# Nanobody design against an Apibacter DUF1508 protein

The target is a DUF1508 domain-containing protein from Apibacter: MTLTNNNKKFYFEIHKYKDNLFYFNLKDEEGNIYLESDLYVRKTSCQEELKSVIRNFKNEDRFRVIQTFDKKWIFLLRDESGEIIVESPSFETKEEAISLIKNLKNLSLKTPVVDNTKIKN

The starting nanobody, numbered sequentially along its chain, is: QLQLVESGGGLVQPGGSLRLSCEASGFDIDLFAIYWYRQAPGKQRELVAFIRTRGTPNYADSVKGRFTISRDNAKNTVYLQMNSLRPEDTAIYYCAKLPHGNIPLDFYWGKGTPVTVSS

Co-folded model of the target and the binder:
């Protein structure tokens, strides 16, 4: 998957998982998922971590690119405390993972957020 | 190949203790949150506890104060110490992690370890 400067519009979605846990993901307008968070017990914690993710996109040192055992590539994002807060999908090459990281740096707190915890499941 | 292998389950009297282990292979647990779920007969799986890579542990209300989740990164293992066990804790206990970047969210599950709390 290759991102260009003007081809993709990203938005976050907040979701409820089983047992009243919460998570968010980052999607494009076609529904492709580019990031998924861990689970949170409180919706407010999930929302605050979403804002933290955007802050941490600006710091390339917070990303860790790793090769998985199936020879594909993912990246992980750390927050200020060193906690891993989101992961990427699998990429066929390291370069694809790095390309997404470069595009994420352009996102800001103005990035739309859809709250699916209040909408029909 | 990713694997999560639970162990340490068994039969115990009310008030007793057990320590469950979840040994991971194919990934490093220091990079991912690890979850414990349980499933009693005829019920859906329910969250018991989880531990983040550097965050504090999180517990379901029904087990707070009785269960402790911990990790040993050198052994690539997560533990669930279960104290003051009650008959309602009887279940198959599963450890789990979220898969890498997959749609929609679905846990990768271990095979489970049965726990029976009975007189």
């Amino acid at each position: 998957m290759t991102l260009t400067n003007n081809n993709k519009k990203f938005y976050f979605e907040i979701h409820k998982y089983k047992d009243n846990l919460f998570y968010f993901n980052l999607k494009d307008e076609e529904g492709n998922i580019y990031l998924e968070s861990d689970l949170y017990v409180r919706k407010t914690s999930c929302q605050e971590e979403l804002k933290s993710v955007i802050r941490n996109f600006k710091n390339e040192d917070r990303f860790r690119v790793i090769q998985t055992f199936d020879k594909k590539w993912i990246f992980l994002l750390r927050d200020e405390s060193g906690e891993i807060i989101v992961e990427s999908p699998s990429f066929e090459t390291k370069e694809e993972a790095i390309s997404l990281i470069k595009n994420l740096k352009n996102l800001s707190l103005k990035t739309p957020v859809v709250d699916n915890t209040k909408i029909k499941n | 190949q990713l694997q999560l292998v639970e162990s340490g389950g068994g039969l115990v009297q009310p008030g007793g203790s057990l320590r469950l282990s979840c040994e991971a292979s194919g990934f490093d647990i220091d990079l991912f949150a690890i979850y414990w779920y349980r499933q009693a007969p005829g019920k859906q799986r329910e969250l018991v506890a989880f531990i983040r890579t550097r965050g504090t542990p999180n517990y379901a209300d029904s087990v707070k104060g009785r269960f402790t989740i911990s990790r040993d990164n050198a052994k690539n293992t997560v533990y669930l110490q279960m104290n003051s066990l009650r008959p309602e804790d009887t279940a198959i206990y599963y450890c789990a992690k979220l898969p890498h970047g997959n749609i929609p969210l679905d846990f990768y599950w271990g095979k489970g370890t049965p726990v029976t709390v009975s007189s």

All structures, and the direction of every change in binding, are computational predictions that no measurement has confirmed.

## The CDR2 loop

The first design carries T53V in the binder's CDR2, and the predicted effect is strongly negative. Thr53 hydrogen-bonds to target Glu83 and to the backbone of target Ile84, while also resting against Ile84. With valine, the nanobody cannot be placed reliably on the target. Valine has nearly the shape of threonine but a methyl in place of the hydroxyl, so lost hydrogen bonding is the likely cause.

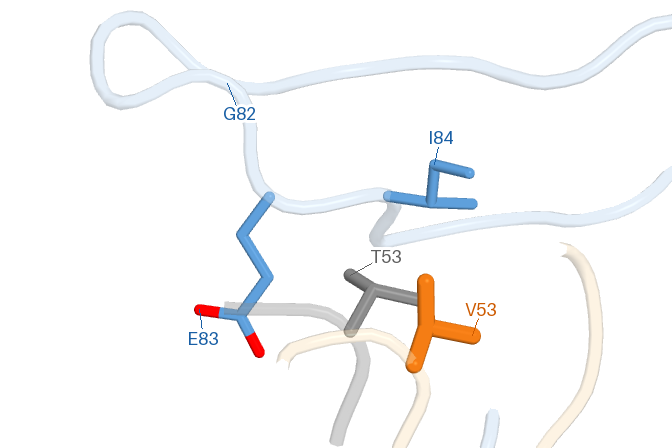
T53V beside target Gly82, Glu83 and Ile84, with the old side chain gray, the new one orange and target residues blue. Dashes in these pictures mark polar contacts in a single prediction; only those that persist from model to model count as bonds in the text.

T53W puts tryptophan at the same position and, by the model, makes the nanobody far less likely to bind. No dependable complex emerges. Threonine's hydroxyl is again missing, and the large indole may be hard to fit beside target Glu83 and Ile84.

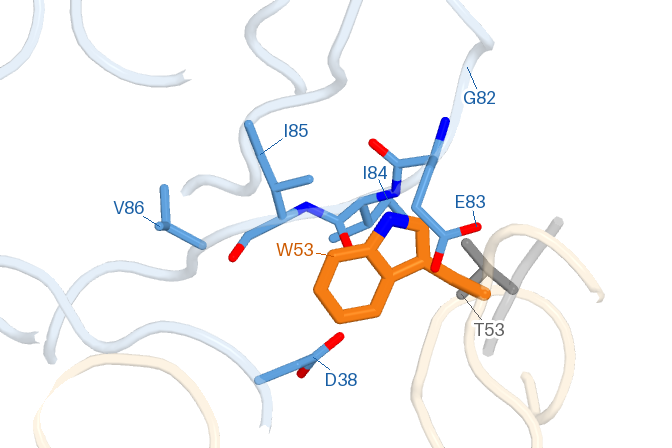
T53W laid onto the earlier design's pose, near target Asp38, Glu83 and Ile84.

## Across the CDR loops

The next design combines R52I, T53Y and R54H in CDR2 with L105M in CDR3. Its predicted effect is strongly negative. In the starting binder, Arg52 forms a salt bridge with target Asp38, Arg54 lies along target Ser81 to Glu83, and Leu105 meets target Tyr17 and Tyr23. Removing both arginines near acidic residues is plausibly costly, but the variant has no trustworthy placement, and no one mutation can be blamed.

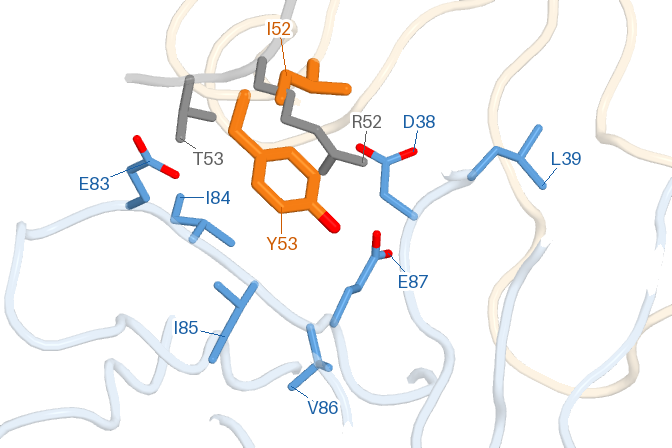
T53Y and R52I with target Asp38, Leu39, Glu83 and Ile84.

With F32N and Y35M in CDR1, N58F in CDR2 and F107V in CDR3, binding is much less likely in the model. The binder's Phe32 and Asn58 only graze the target, but its Tyr35 and Phe107 both lean on target Leu39, and Phe107 also reaches target Tyr17. Losing those rings may leave this hydrophobic patch poorly covered, although the new complex is too uncertain to show it.

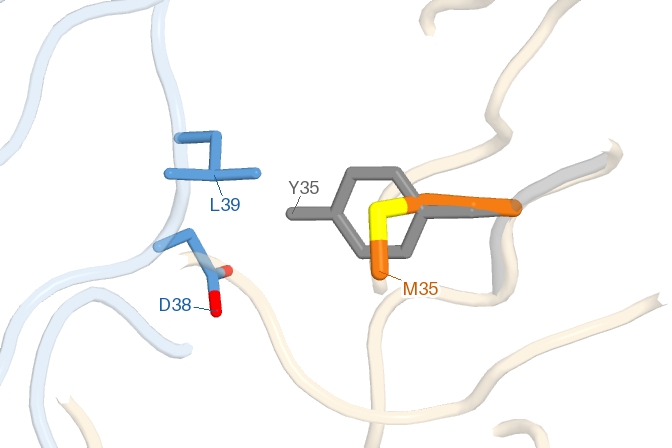
Y35M superimposed on the earlier design's pose, beside target Asp38 and Leu39.

R52G, together with the CDR3 mutations H100F, G101S and F107L, also has a large negative predicted effect. Glycine cannot replace the salt bridge from Arg52 to target Asp38. The other mutations alter binder residues that bond through their backbones to target Glu87 (His100 and Gly101) or cover target Tyr17 and Leu39 (Phe107). No credible pose remains, and their contributions cannot be separated.

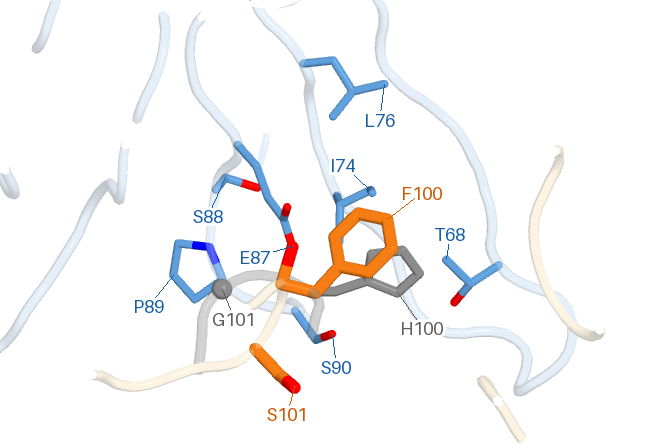
H100F and G101S among target Thr68, Ile74, Glu87 and Pro89.

A design with G26A, Y35M, G101I and L105N, spanning CDR1 and CDR3, is far less likely to bind, by the model. Its position on the target is unresolved. Branched isoleucine could disturb the backbone bond from Gly101 to target Glu87, while polar asparagine may be a poor substitute for Leu105 against target Tyr17 and Tyr23. The binder also loses the Tyr35 ring again.

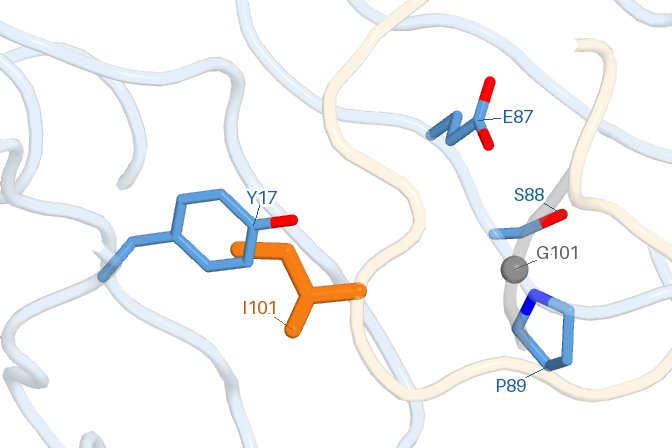
G101I overlaid on the earlier design's pose, with target Tyr17, Glu87, Ser88 and Pro89.

T53Y on its own has a neutral predicted effect and is not kept. Tyrosine gives up threonine's hydrogen bonds to target Glu83 and Ile84, but stays against Ile84 and bonds to target Asp38. Elsewhere, CDR3 gains hydrogen bonds while binder Arg52 loses its bond to the backbone of target Leu39. Given the results for valine and tryptophan, a hydroxyl that finds a partner seems to matter more here than size. This mutation alone also cannot account for the earlier loss with R52I, R54H and L105M.

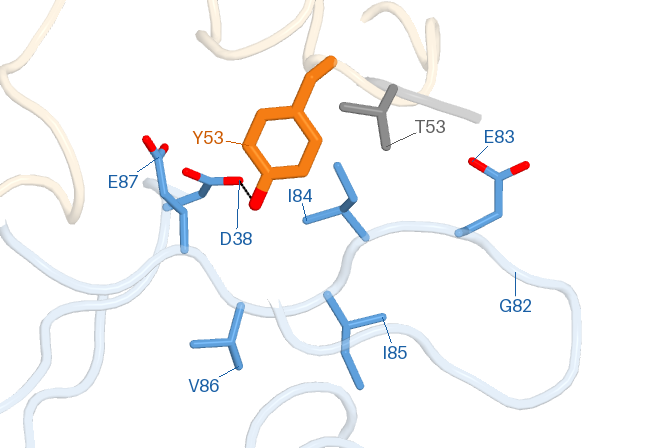
T53Y near target Asp38, Glu83 and Ile84.

For R54Y in CDR2 with L98N, G101Y and F107S in CDR3, the predicted effect is strongly negative. The new contacts cannot be read with confidence. Serine is probably too small and polar to replace Phe107 on target Tyr17 and Leu39, though the bulk added at binder position 101 or the loss of Arg54 beside target Glu83 could matter as much. The starting design remains the running best.

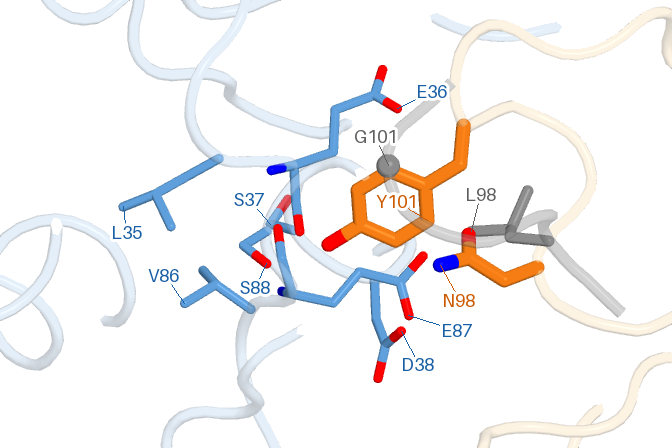
G101Y and L98N laid onto the earlier design's pose, near target Glu36, Ser37, Asp38 and Glu87.

## The edge of CDR1

G26N has a positive predicted effect, and this design becomes the running best. Gly26 only brushes target Phe69, whereas asparagine settles against that loop residue. The gain probably comes from supplying a side chain where there was none, since even a polar amide can lie against an aromatic ring.

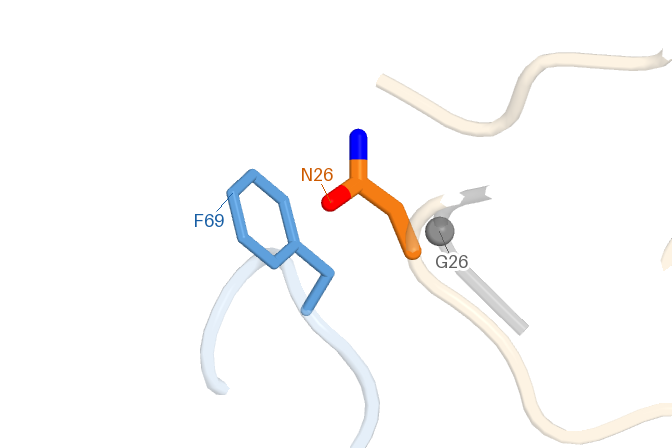
G26N next to target Phe69.

## The middle of CDR3

Adding H100F makes the nanobody more likely to bind, by the model, and the mutation is carried forward. Before the change, His100 contacts target Thr68, Ile74 and Glu87, with hydrogen bonds to Glu87 and Ser90. Phenylalanine sits differently, among target Ile33, Leu35, Glu36, Glu87, Ser88 and Pro89. The nonpolar surfaces there likely suit a hydrophobic ring. The shift also reaches CDR2, where Arg52 trades its salt bridge with target Asp38 for one with Glu83.

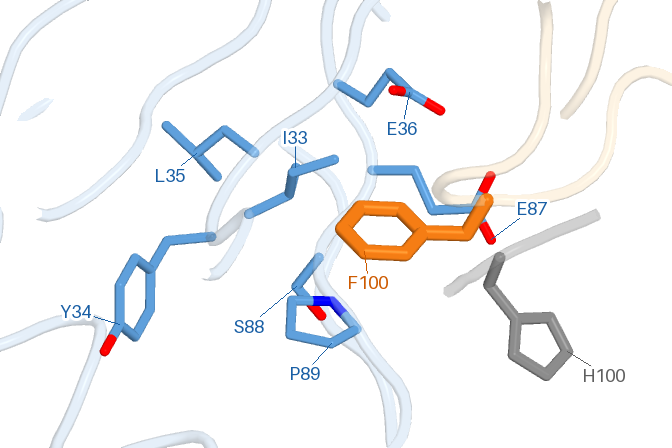
H100F with target Ile33, Leu35, Glu36 and Glu87 to Pro89.

Next come I29V in CDR1 and P99L, G101S and P104G in CDR3. The predicted effect is positive, and all four join the running best. Their own contacts explain little: Val29 and Leu99 have no lasting target partner, and Ser101 and Gly104 only skim target Glu36, to which Gly101 had been hydrogen-bonded. Removing two prolines may let the loop settle differently. Binder Phe100 now reaches target Tyr34, and Arg52 regains its salt bridge with target Asp38, though some other contacts disappear.

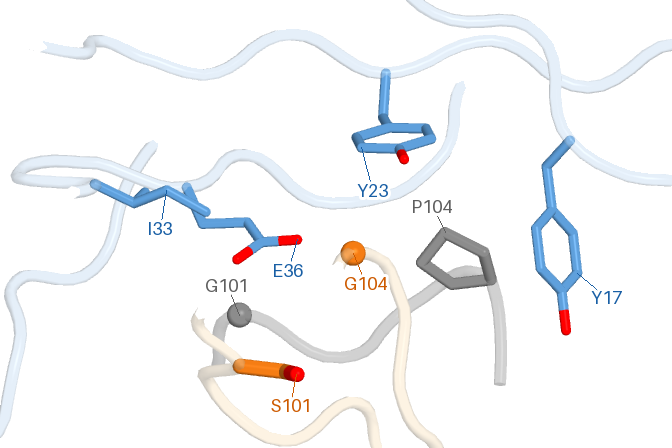
G101S and P104G near target Tyr17, Tyr23, Ile33 and Glu36.

## Along target residues 33 to 41

N58Y in CDR2 leaves the nanobody about as likely to bind in the model, so it is set aside. Tyrosine makes fuller contact with target Val41 than asparagine does, but binder Arg54 loses its hydrogen bond to the backbone of target Ser81. The two changes may cancel.

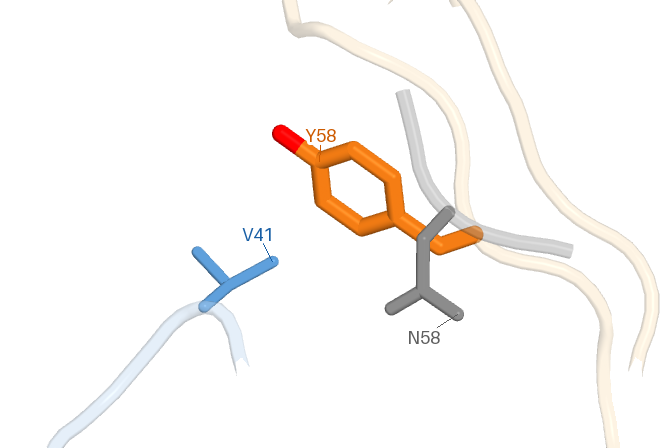
N58Y beside target Val41.

The combination of L31A, N58H, F100W and N102D has a negative predicted effect and is dropped. In CDR1, alanine keeps little of Leu31's contact with target Leu76 and Ile84. In CDR3, Trp100 occupies the phenylalanine's site but misses target Tyr34 and Leu35, and Asp102 finds no steady partner. Reduced hydrophobic contact may outweigh what binder His58 gains at target Val41, but no mutation is isolated.

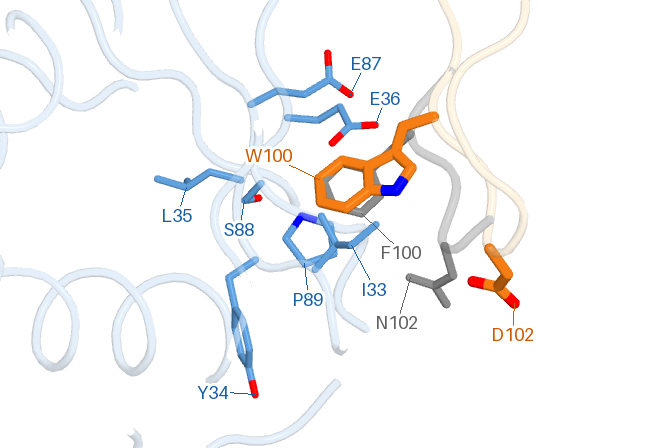
F100W and N102D with target Ile33 to Glu36 and Glu87 to Pro89.

Made alone, Y35M leaves the design less likely to bind, by the model, so tyrosine stays. In the running best, this CDR1 residue both rests on target Leu39 and hydrogen-bonds to its backbone. Methionine does neither, and a new contact from binder Leu98 to Leu39 apparently fails to compensate. The position seems to reward a ring that carries a hydroxyl.

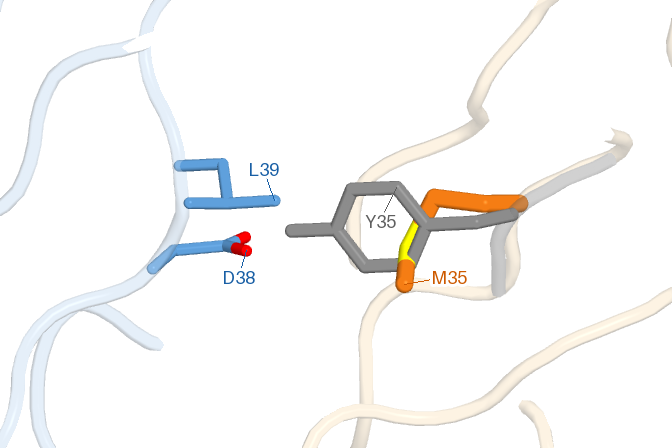
Y35M beside target Asp38 and Leu39.

The predicted effect of N102P in CDR3 is neutral, and the running best is unchanged. Asparagine and proline each make only glancing contact with target Ile33, which suggests there is little to gain or lose in this exchange.

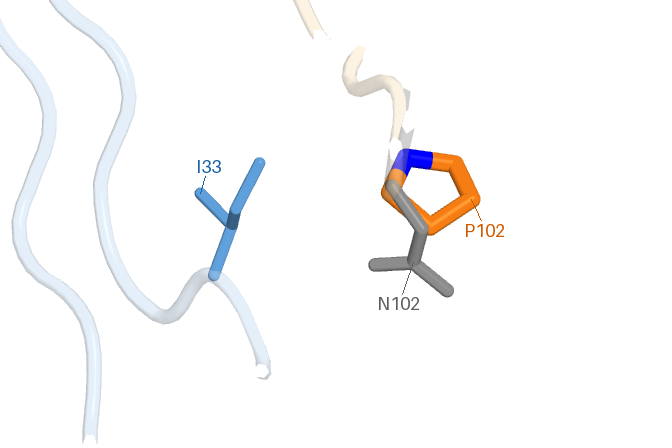
N102P near target Ile33.

A design with A33T, N58Y, L98N and F107L, spread over all three CDRs, is more likely to bind in the model and becomes the running best. Thr33 hydrogen-bonds to target Asp38, which alanine hardly reached. Asn98 replaces leucine's contact with that aspartate by a hydrogen bond to target Glu36. Tyr58 covers target Val41, and Leu107 preserves the contacts with target Tyr17 and Leu39. The backbone of binder Leu105 also gains bonds to target Tyr23 and Glu36, while Arg54 again loses its bond to target Ser81.

Giving the target's acidic residues polar partners is a plausible source of the gain, since N58Y alone is neutral. Still, the result belongs to the four mutations together.

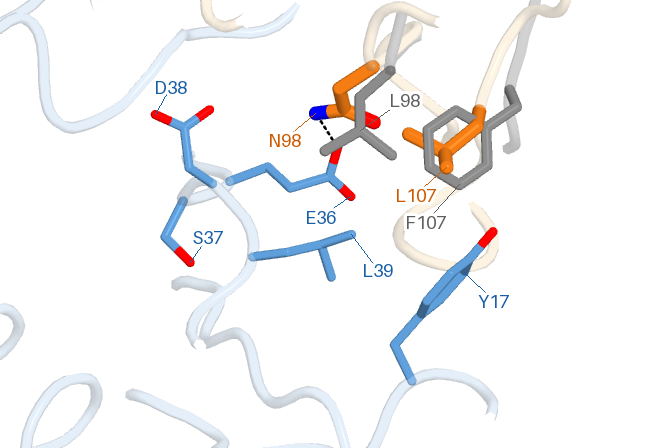
F107L and L98N with target Tyr17, Glu36, Asp38 and Leu39.

R52S in CDR2 with N98S, S101G and L107T in CDR3 gives a strongly negative predicted effect. No reliable complex is found, and the mutations are discarded. Serine cannot reproduce the salt bridge from Arg52 to target Asp38, and at binder position 98 it may be too short to reach target Glu36. Threonine offers less nonpolar surface to target Tyr17 and Leu39. Every design that replaces Arg52 fares far worse, although each carries other mutations too.

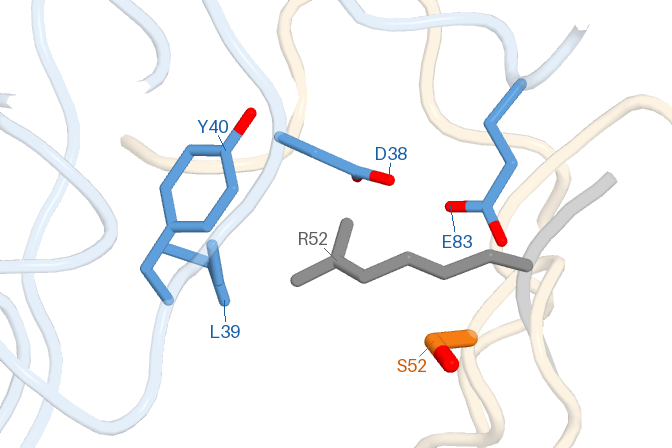
R52S among target Asp38, Leu39, Tyr40 and Glu83.

## The whole interface

The best design overall carries G26N, I29V, A33T, N58Y, L98N, P99L, H100F, G101S, P104G and F107L. By the model, it is far more likely to bind than the starting nanobody, and its interface is predicted with confidence.

Its sequence is: QLQLVESGGGLVQPGGSLRLSCEASNFDVDLFTIYWYRQAPGKQRELVAFIRTRGTPYYADSVKGRFTISRDNAKNTVYLQMNSLRPEDTAIYYCAKNLFSNIGLDLYWGKGTPVTVSS

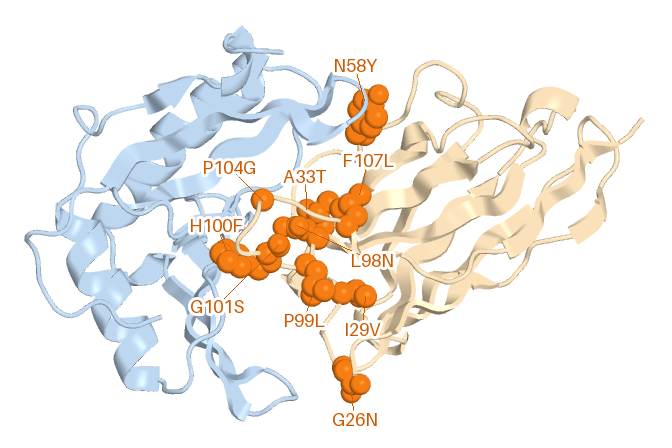
The final complex, with the target pale blue, the binder pale orange and side chains that differ from the start as orange spheres.

Opposite the target's acidic residues, the predictions favor charged and polar partners. These are binder Arg52 and Thr33 for target Asp38, Asn98 for target Glu36, and a hydroxyl-bearing side chain at position 53, where threonine bonds to target Glu83 and Ile84. Binder Tyr35 adds both a hydrogen bond and nonpolar contact at target Leu39. Of these positions, only 35 and 53 are tested by single mutations.

On the target's nonpolar patches, the predictions favor binder Phe100 against target Ile33, Leu35 and Pro89, Leu31 against target Leu76 and Ile84, and Leu105 and Leu107 around target Tyr17, Tyr23 and Leu39. At binder position 26, asparagine is preferred to glycine beside target Phe69.

The predictions argue against valine or tryptophan at binder position 53 and methionine at 35. With less certainty, because the evidence comes from combinations, they also disfavor removing Arg52 or Arg54, shrinking Leu31, placing bulky residues at 101, or putting small or polar ones at 105 and 107. Such evidence needs care: H100F, G101S, L98N and F107L all appear in designs predicted to be far worse, yet all belong to the best one.